Mutating a nanobody against a putative Se/S carrier protein

The starting design was a nanobody modelled against one helical face, and the neighboring loops, of a bacterial protein containing a putative Se/S carrier protein-like domain.

Target sequence: MRYIATFYSHFGAIRFKNEAHSSVTSIELMPVPRNLSSSCGTCARFEAPDDYTYQCDESGEVEQVVRETDNGFEQIYSST

Starting nanobody: QVQLQESGGGLVQAGGSLRLSCAASGTTARVLADGWYRQAPGKQREWVAGIFSDGSTYYADFVKGRFTISRDNAKNTVFLQMNSLKPEDTAVYYCNRAIRLGGLFLSPWGKGTQVTVSS

The two are predicted to dock like this:
């Protein structure tokens, strides 16, 4: 399954990429897609198992995590 | 408000070294991370190195062990030690700080310092 994480700042994206769990593969920092709301213009796109869940960290830098679907995005985590 | 001031840039021969400093002043907001970015003429600003509140450090692939980011919390100053400099490292270097003020995330920029590496 493919996922996108968005962030409040670019530092969040950098940390996410460098500290990704071993079950996360194909991680790439890229511009945020037009159909996805984000405070920071950089997001992380990655592959993970269908049962992937995101555990937030102390910084609160991850804004949301979505699963890519045929019809758009399914939100699996939101900081709000 | 938070102000960042870079210093330590200049002209250096290829193979040489420079140490950049970023002095921070202003609010006591929670600091999440500090980083160095650079922008060469006609190119987009690119990330160079970062240091996070827990002391973790990360570097762009092009650094290849030549640069070291560090922090002196007592002086509220972040450093970039640049060794084995190449002409390709010529750019304006900017520091950037990620801060959290209540529920608000801010990332102020410094004004930049020029680094020029001659062959």
């Amino acid at each position: 399954m493919r996922y996108i994480a968005t962030f409040y700042s670019h530092f969040g994206a950098i940390r996410f990429k460098n500290e990704a769990h071993s079950s996360v593969t194909s991680i790439e920092l890229m511009p945020v897609p037009r159909n996805l709301s984000s405070s920071c213009g950089t997001c992380a796109r990655f592959e993970a198992p269908d049962d992937y869940t995101y555990q937030c960290d102390e910084s609160g830098e991850v804004e949301q995590v979505v699963r890519e679907t045929d019809n758009g995005f399914e939100q699996i985590y939101s900081s709000t | 408000q938070v102000q960042l001031q870079e210093s330590g840039g200049g002209l250096v021969q290829a193979g040489g070294s420079l140490r950049l400093s970023c002095a921070a002043s202003g609010t006591t907001a929670r600091v999440l991370a500090d980083g160095w970015y650079r922008q060469a003429p006609g190119k987009q600003r690119e990330w160079v190195a970062g240091i996070f509140s827990d002391g973790s450090t990360y570097y762009a692939d092009f650094v290849k062990g030549r640069f070291t980011i560090s922090r002196d919390n007592a002086k509220n100053t972040v450093f970039l030690q640049m060794n084995s400099l190449k002409p390709e490292d010529t750019a304006v270097y900017y520091c950037n700080r990620a801060i959290r003020l209540g529920g608000l995330f801010l990332s102020p920029w410094g004004k930049g310092t020029q680094v020029t590496v001659s062959s």

All the structures and effects described here were computed, not measured. Numbering runs sequentially along each chain and follows no antibody scheme.

The target's Phe11 sat among the nanobody's Ala33, Phe52, Asn96 and Ala98. Framework residues Tyr37 and Trp47 met the target's His10, while CDR2 reached along the helix to Ile14, Arg15, Asn18 and Glu19. The nanobody's Leu32, Arg100 and Phe105 covered the target loops at Tyr8 and Ser59 to Glu61. Every mutation below was made in the nanobody, on the current lead, meaning the best design up to that point.

1. Arg30 to Val and Gly35 to Lys, both in CDR1, gave a predicted affinity far behind the starting design's. Arg30 had grazed the target's Glu58, and Gly35 its Phe11. The mutant could not be placed reliably. A long, charged lysine may not fit beside Phe11, though either mutation could be responsible.

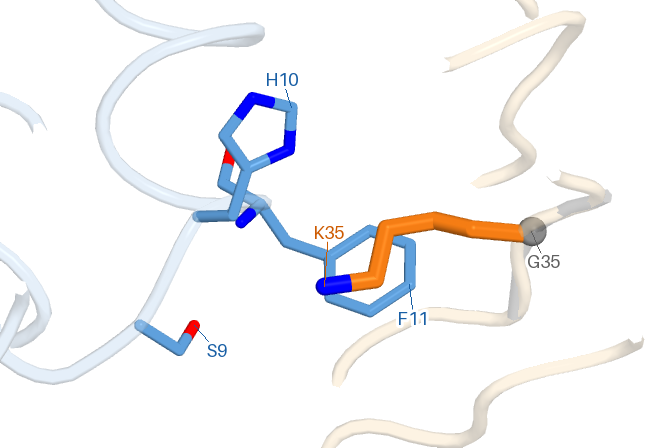
Gly35 to Lys, overlaid on the earlier pose near Ser9, His10 and Phe11, with the old side chain gray, the new one orange and target residues blue. These views use one predicted model apiece and draw its polar contacts as dashes; the text follows the consensus of the predictions, so the two can differ.

2. Tyr58 to Phe in CDR2, with Phe105 to His in CDR3, was predicted to preserve affinity. Without the hydroxyl, position 58 lost its hydrogen bond and contact with the target's Glu19, but the ring lay against Ile14 and Asn18. His105 kept the target's Tyr8 and let go of Gly60 and Glu61. Keeping both rings may have been enough, and the lead stayed unchanged.

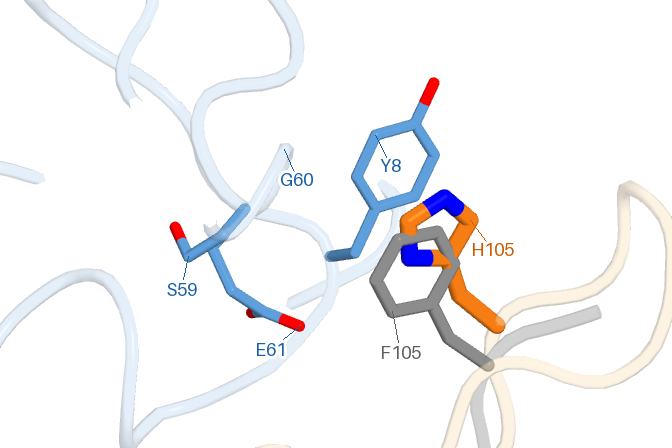
Phe105 to His beside the target's Tyr8, Gly60 and Glu61.

3. After Ala33 to Trp in CDR1 and Ser107 to Asn in CDR3, predicted affinity was sharply reduced. Ala33 had nestled against the target's Phe11, while Ser107 only skimmed Ser9. No dependable binding pose emerged. Tryptophan plausibly overfilled an alanine-sized space, but it was not tested alone.

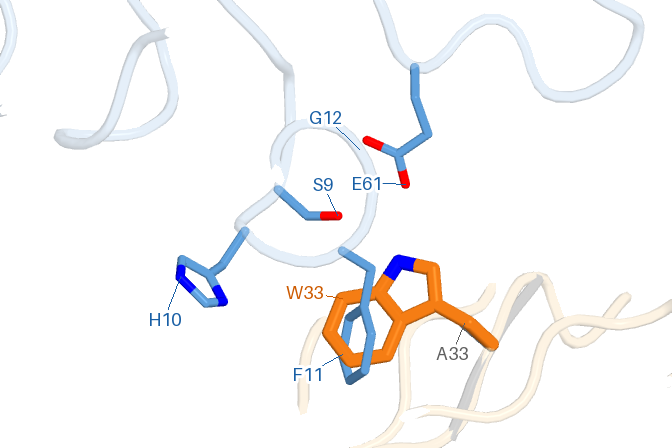
Ala33 to Trp, overlaid on the earlier pose near the target's His10, Phe11 and Gly12.

4. For Arg30 to Ser in CDR1, plus Asn96 to Asp and Phe105 to Ile in CDR3, the computed verdict was strongly unfavorable. The complex became too uncertain to read. The mutations introduced a charge where Asn96 had met the target's Phe11, removed the ring beside Tyr8 and shortened a side chain near Glu58, and their costs could not be separated.

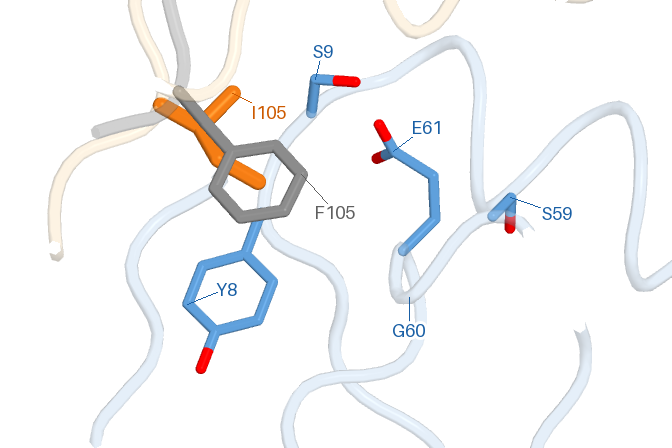
Phe105 to Ile near the target's Tyr8, Gly60 and Glu61.

5. With Asp34 to Ser in CDR1, predicted affinity came out about even with the current lead. Both side chains made only glancing contact with the target's Phe11, so the acid seemed to contribute little. The mutation was not kept at this step.

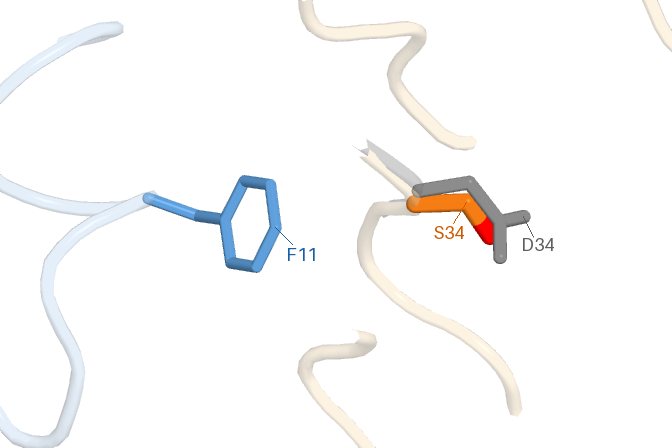
Asp34 to Ser next to the target's Phe11.

6. Asp34 to Leu, Tyr58 to Ile and Asn96 to Thr, one in each CDR, were predicted to lower affinity greatly. The old residues at 34 and 96 had bordered the target's Phe11, and Tyr58 had covered Asn18 and Glu19. Branched side chains may suit these spots poorly, but with no trustworthy pose the cause stayed open.

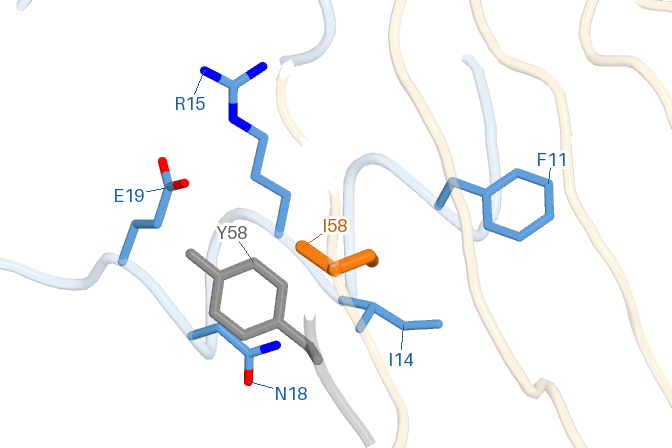
Tyr58 to Ile near the target's Ile14, Asn18 and Glu19.

7. Modelled affinity after Tyr58 to Thr alone was clearly reduced, and the nanobody's placement became uncertain. Threonine has a hydroxyl but is probably too short to span the target's Asn18 and Glu19. Beside the phenylalanine in mutant 2, this suggested that the ring mattered more than the hydroxyl.

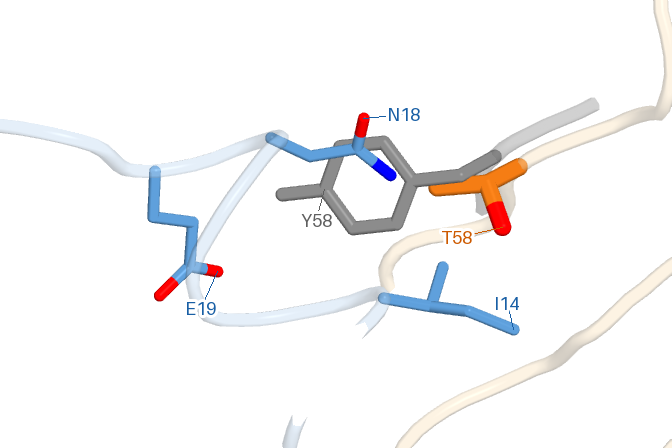
Tyr58 to Thr beside the target's Ile14, Asn18 and Glu19.

8. For Ser53 to Glu in CDR2, with Asn96 to His and Phe105 to His in CDR3, the predicted verdict was favorable. Position 53 had no steady target contact before or after. His96 stayed against the target's Phe11, perhaps offering it a broader, ring-shaped surface, and His105 again kept only Tyr8. The contacts did not single out a cause, and all three mutations entered the new lead.

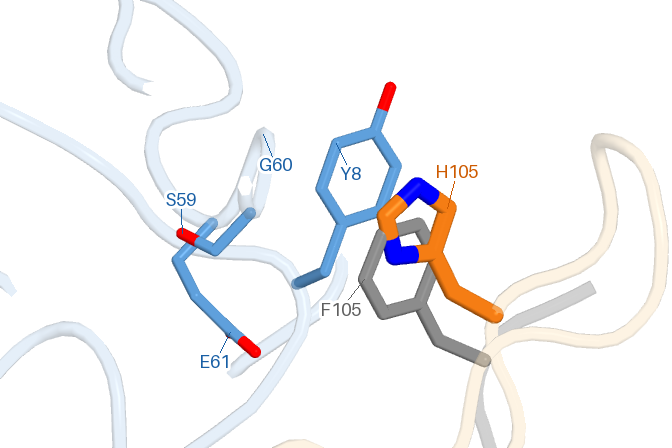
Phe105 to His with the target's Tyr8 and Ser59 to Glu61.

9. Leu32 to Ser in CDR1 put predicted affinity behind the current lead. Leucine had rested against the target's Glu61, which serine hardly reached. The nanobody's Asp54 also ceased to sit near the like-charged Glu19, but any relief apparently failed to make up for the lost packing.

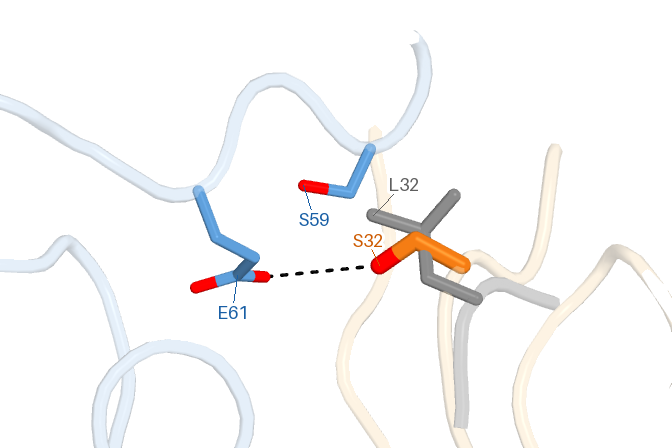
Leu32 to Ser near the target's Ser59 and Glu61.

10. Gly35 to Leu in CDR1, with Arg100 to Thr and Ser107 to Asp in CDR3, was predicted to weaken binding greatly. No reliable complex formed in the model. Arg100 had hydrogen-bonded to the backbone of the target's Ser59, and Ser107 had brushed Tyr8 and Ser9. Losing arginine's reach or crowding Phe11 with leucine could each have hurt.

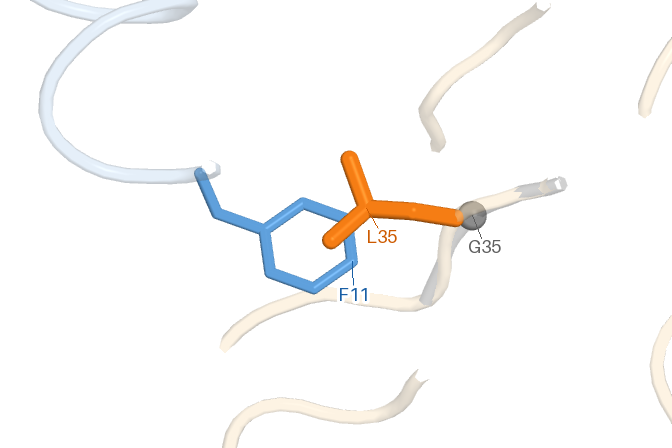
Gly35 to Leu, overlaid on the earlier pose beside the target's Phe11.

11. Following Asp34 to Ser and Gly35 to Tyr in CDR1, and Ser107 to Gly in CDR3, expected affinity fell steeply. The pose was again unresolved. Serine at 34 had been tolerated earlier, and Ser107 had only light target contacts. Suspicion therefore fell on position 35, where each larger residue tried beside the target's Phe11 had accompanied a large loss.

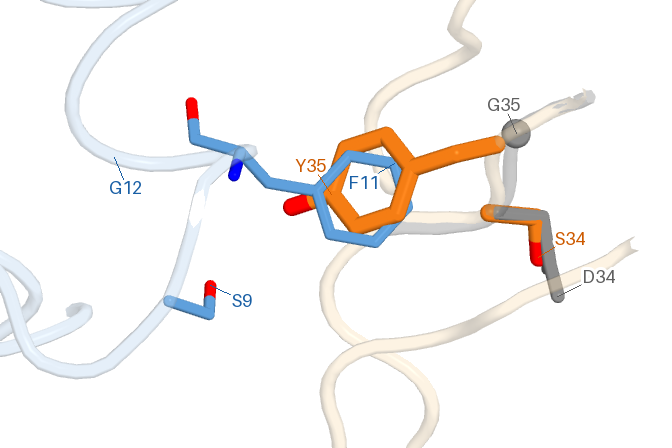
Gly35 to Tyr and Asp34 to Ser, overlaid on the earlier pose near the target's Ser9, Phe11 and Gly12.

12. For Asp34 to Ser in CDR1 with Ser56 to Arg in CDR2, the computed verdict was favorable. Ser56 had only skirted the target's Arg15 and Glu19, whereas arginine lay against Glu19 and formed a salt bridge, despite nearing the positive Arg15. Elsewhere, Tyr58 gained contact with Arg15, Phe52 slipped off Ile14, Arg100 lost its bond to Ser59, and Asp54's acidic neighbor switched from the target's Glu19 to its Glu58. Since Ser34 alone had been neutral on the starting design, Arg56 was the likelier contributor. Both were carried forward.

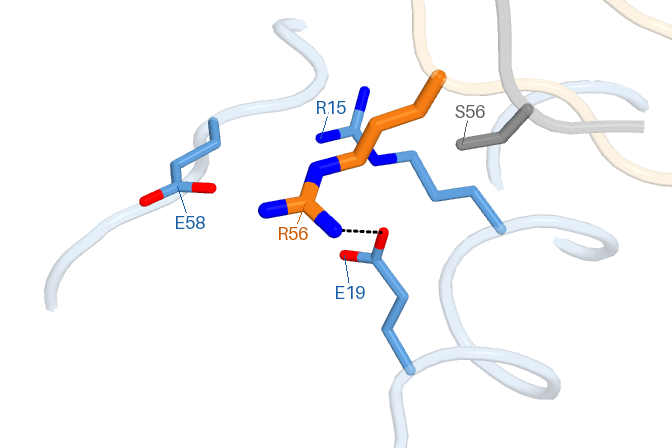
Ser56 to Arg among the target's Arg15, Glu19 and Glu58.

13. With Leu32 to Gly, Phe52 to Trp and Ala98 to Thr, one per CDR, predicted affinity trailed the current lead. Gly32 gave up leucine's by now light contact with the target's Ser59 to Glu61. Trp52 added Ile14 to its contacts with Phe11 and Arg15, Thr98 stayed against Phe11, and Tyr58 lost Arg15. Trimming position 32 may have hurt again, though the larger residues could share the blame.

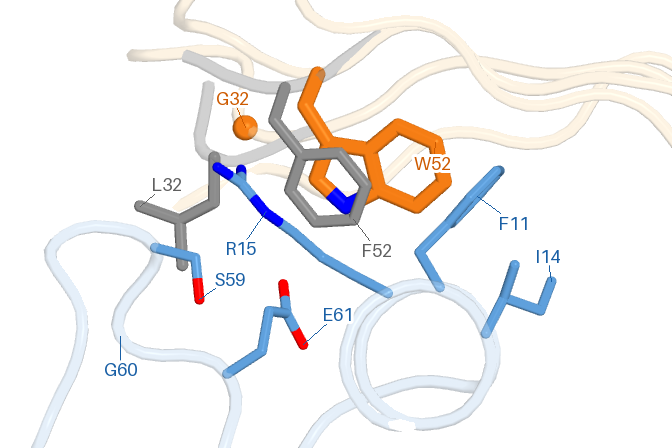
Phe52 to Trp and Leu32 to Gly, with the target's Phe11, Ile14, Arg15 and Ser59 to Glu61.

14. Asp54 to Asn in CDR2 was predicted to enhance affinity. Aspartate had formed a salt bridge with the target's Arg15 but also sat near its negative Glu58. Neutral asparagine lay against Arg15 and hydrogen-bonded to Glu19. Leu32 regained Glu61 and Phe52 regained Ile14, while Tyr58 left Arg15, and Arg56 lost both its salt bridge to Glu19 and its closeness to Arg15. Easing like-charge repulsion seemed to outweigh the lost salt bridges, and this mutant became the lead.

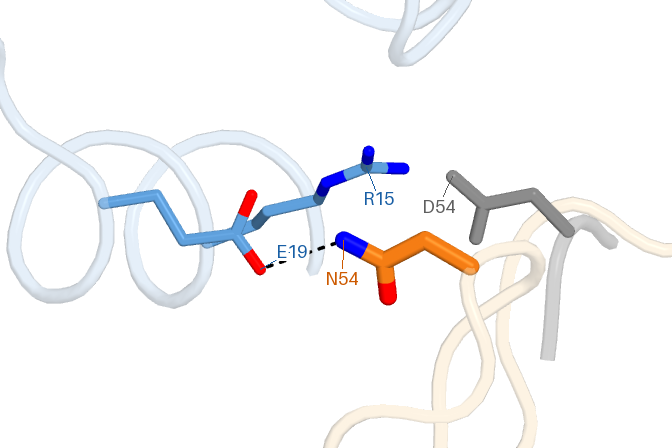
Asp54 to Asn beside the target's Arg15 and Glu19.

15. After Phe52 to Ile in CDR2 and Ala98 to Met in CDR3, modelled affinity was heavily reduced. Both originals had pressed against the target's Phe11, with Phe52 also covering Ile14 and Arg15. The mutant had no credible pose. Isoleucine may have covered too little, or methionine may have needed too much room.

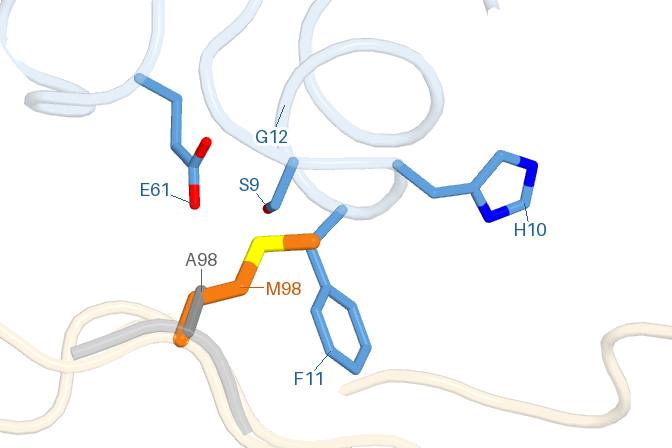
Ala98 to Met, overlaid on the earlier pose near the target's His10, Phe11 and Gly12.

16. For Tyr58 to Gly in CDR2, the predicted verdict was strongly unfavorable. Removing the side chain took away what had covered the target's Asn18 and bonded to Glu19, and the docking became uncertain. As a lone mutation, it strengthened the case for a ring here.

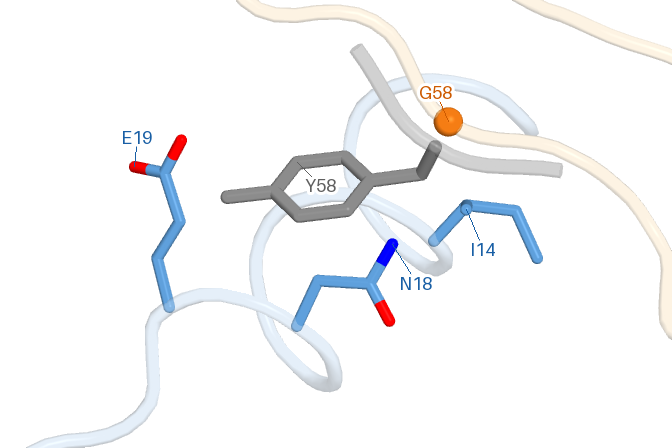
Tyr58 to Gly near the target's Ile14, Asn18 and Glu19.

17. Ser34 to Gly, Glu53 to Asp and His105 to Leu, one per CDR, left predicted affinity far behind the current lead. Position 34 still only grazed the target's Phe11. Asp53 turned a faint contact with Arg15 into a salt bridge, Leu105 touched Glu61 as well as Tyr8, and Arg100 bonded to Ser59 again. However, Leu32 came off Gly60 and Glu61, and Asn54 came off Arg15. Those losses may have mattered, but the contacts did not readily explain so large a drop.

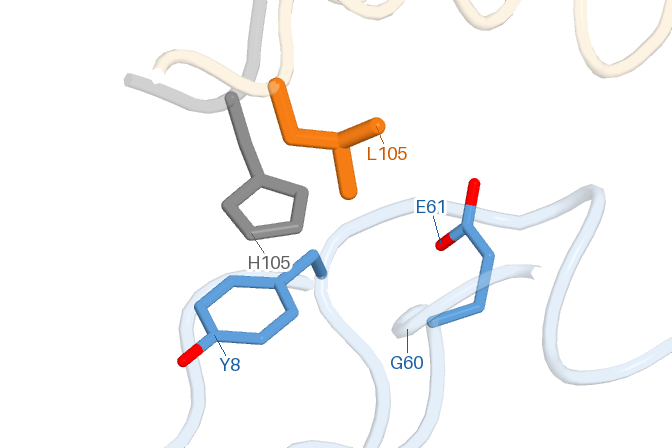
His105 to Leu beside the target's Tyr8, Gly60 and Glu61.

18. Gly50 to Leu and Arg56 to Ile in CDR2, with Arg97 to Asp in CDR3, were predicted to lower affinity substantially. Leu50 pressed against the target's Phe11 and Ile14, where glycine had only skimmed Phe11. Ile56 largely lost Glu19, and position 97 stayed marginal to Phe11. Leu32 also left Gly60 and Glu61, and Tyr37 left Phe11, so the added bulk may have displaced existing contacts.

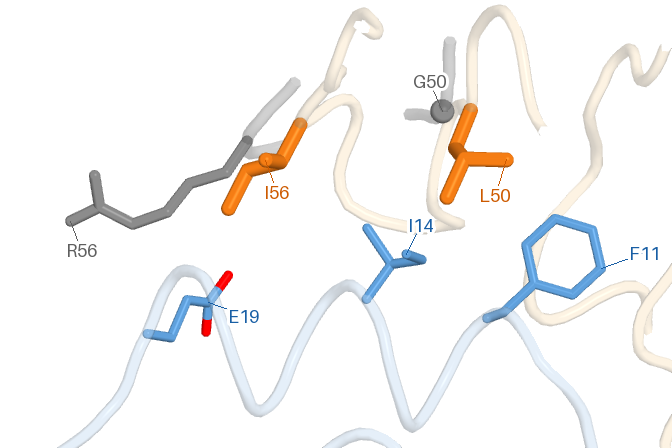
Gly50 to Leu and Arg56 to Ile, with the target's Phe11, Ile14 and Glu19.

19. Expected affinity after Tyr58 to Asn in CDR2 and Arg97 to Met in CDR3 was much reduced, with no reliable pose. Arg97 had only brushed the target's Phe11. Losing the ring over Asn18 and Glu19 fitted the earlier results at position 58, although methionine may have contributed.

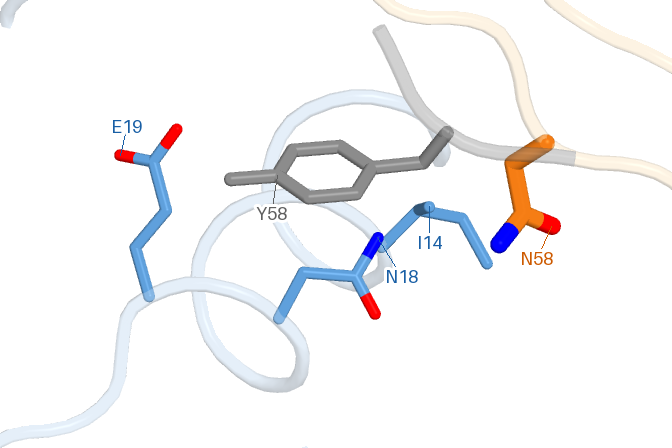
Tyr58 to Asn near the target's Ile14, Asn18 and Glu19.

The best design overall was mutant 14, with a confidently modelled interface and a predicted affinity far above the start. It carried Asp34 to Ser, Ser53 to Glu, Asp54 to Asn, Ser56 to Arg, Asn96 to His and Phe105 to His.

Final nanobody: QVQLQESGGGLVQAGGSLRLSCAASGTTARVLASGWYRQAPGKQREWVAGIFENGRTYYADFVKGRFTISRDNAKNTVFLQMNSLKPEDTAVYYCHRAIRLGGLHLSPWGKGTQVTVSS

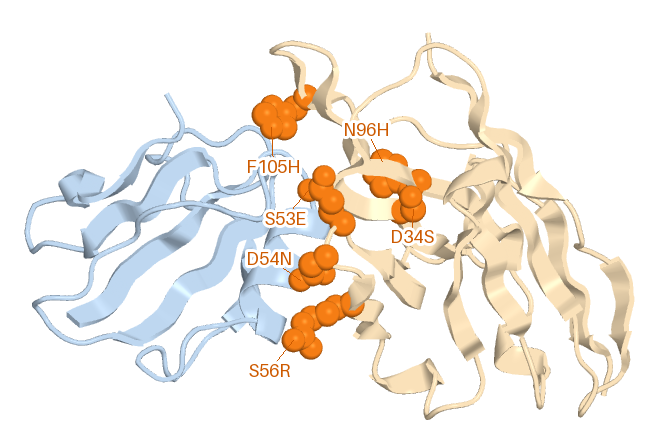
The final complex, with the target pale blue, the nanobody pale orange and side chains that differ from the start as orange spheres.

The predictions favored a close fit around the target's Phe11, built from small Ala33 and Ala98 and the rings of Tyr37, Phe52 and His96, with Tyr37 and Trp47 also holding His10. Along the helix, they favored an aromatic residue at nanobody position 58, neutral Asn54 between the target's Arg15 and Glu19, and probably a long Arg56 reaching Glu19. At the target's loops, the best model had Leu32 against Gly60 and Glu61, Arg100 bonded to the Gly60 backbone, and a ring at 105 against Tyr8.

Single mutations argued against shrinking nanobody positions 32 and 58 or keeping an acid at 54. Evidence from combined mutations, and so less certain, argued against bulk at 33, 35, 50 and 98. Additional salt bridges did not reliably raise predicted affinity on this surface of mixed charges, where a neutral hydrogen-bonding side chain could be the better choice.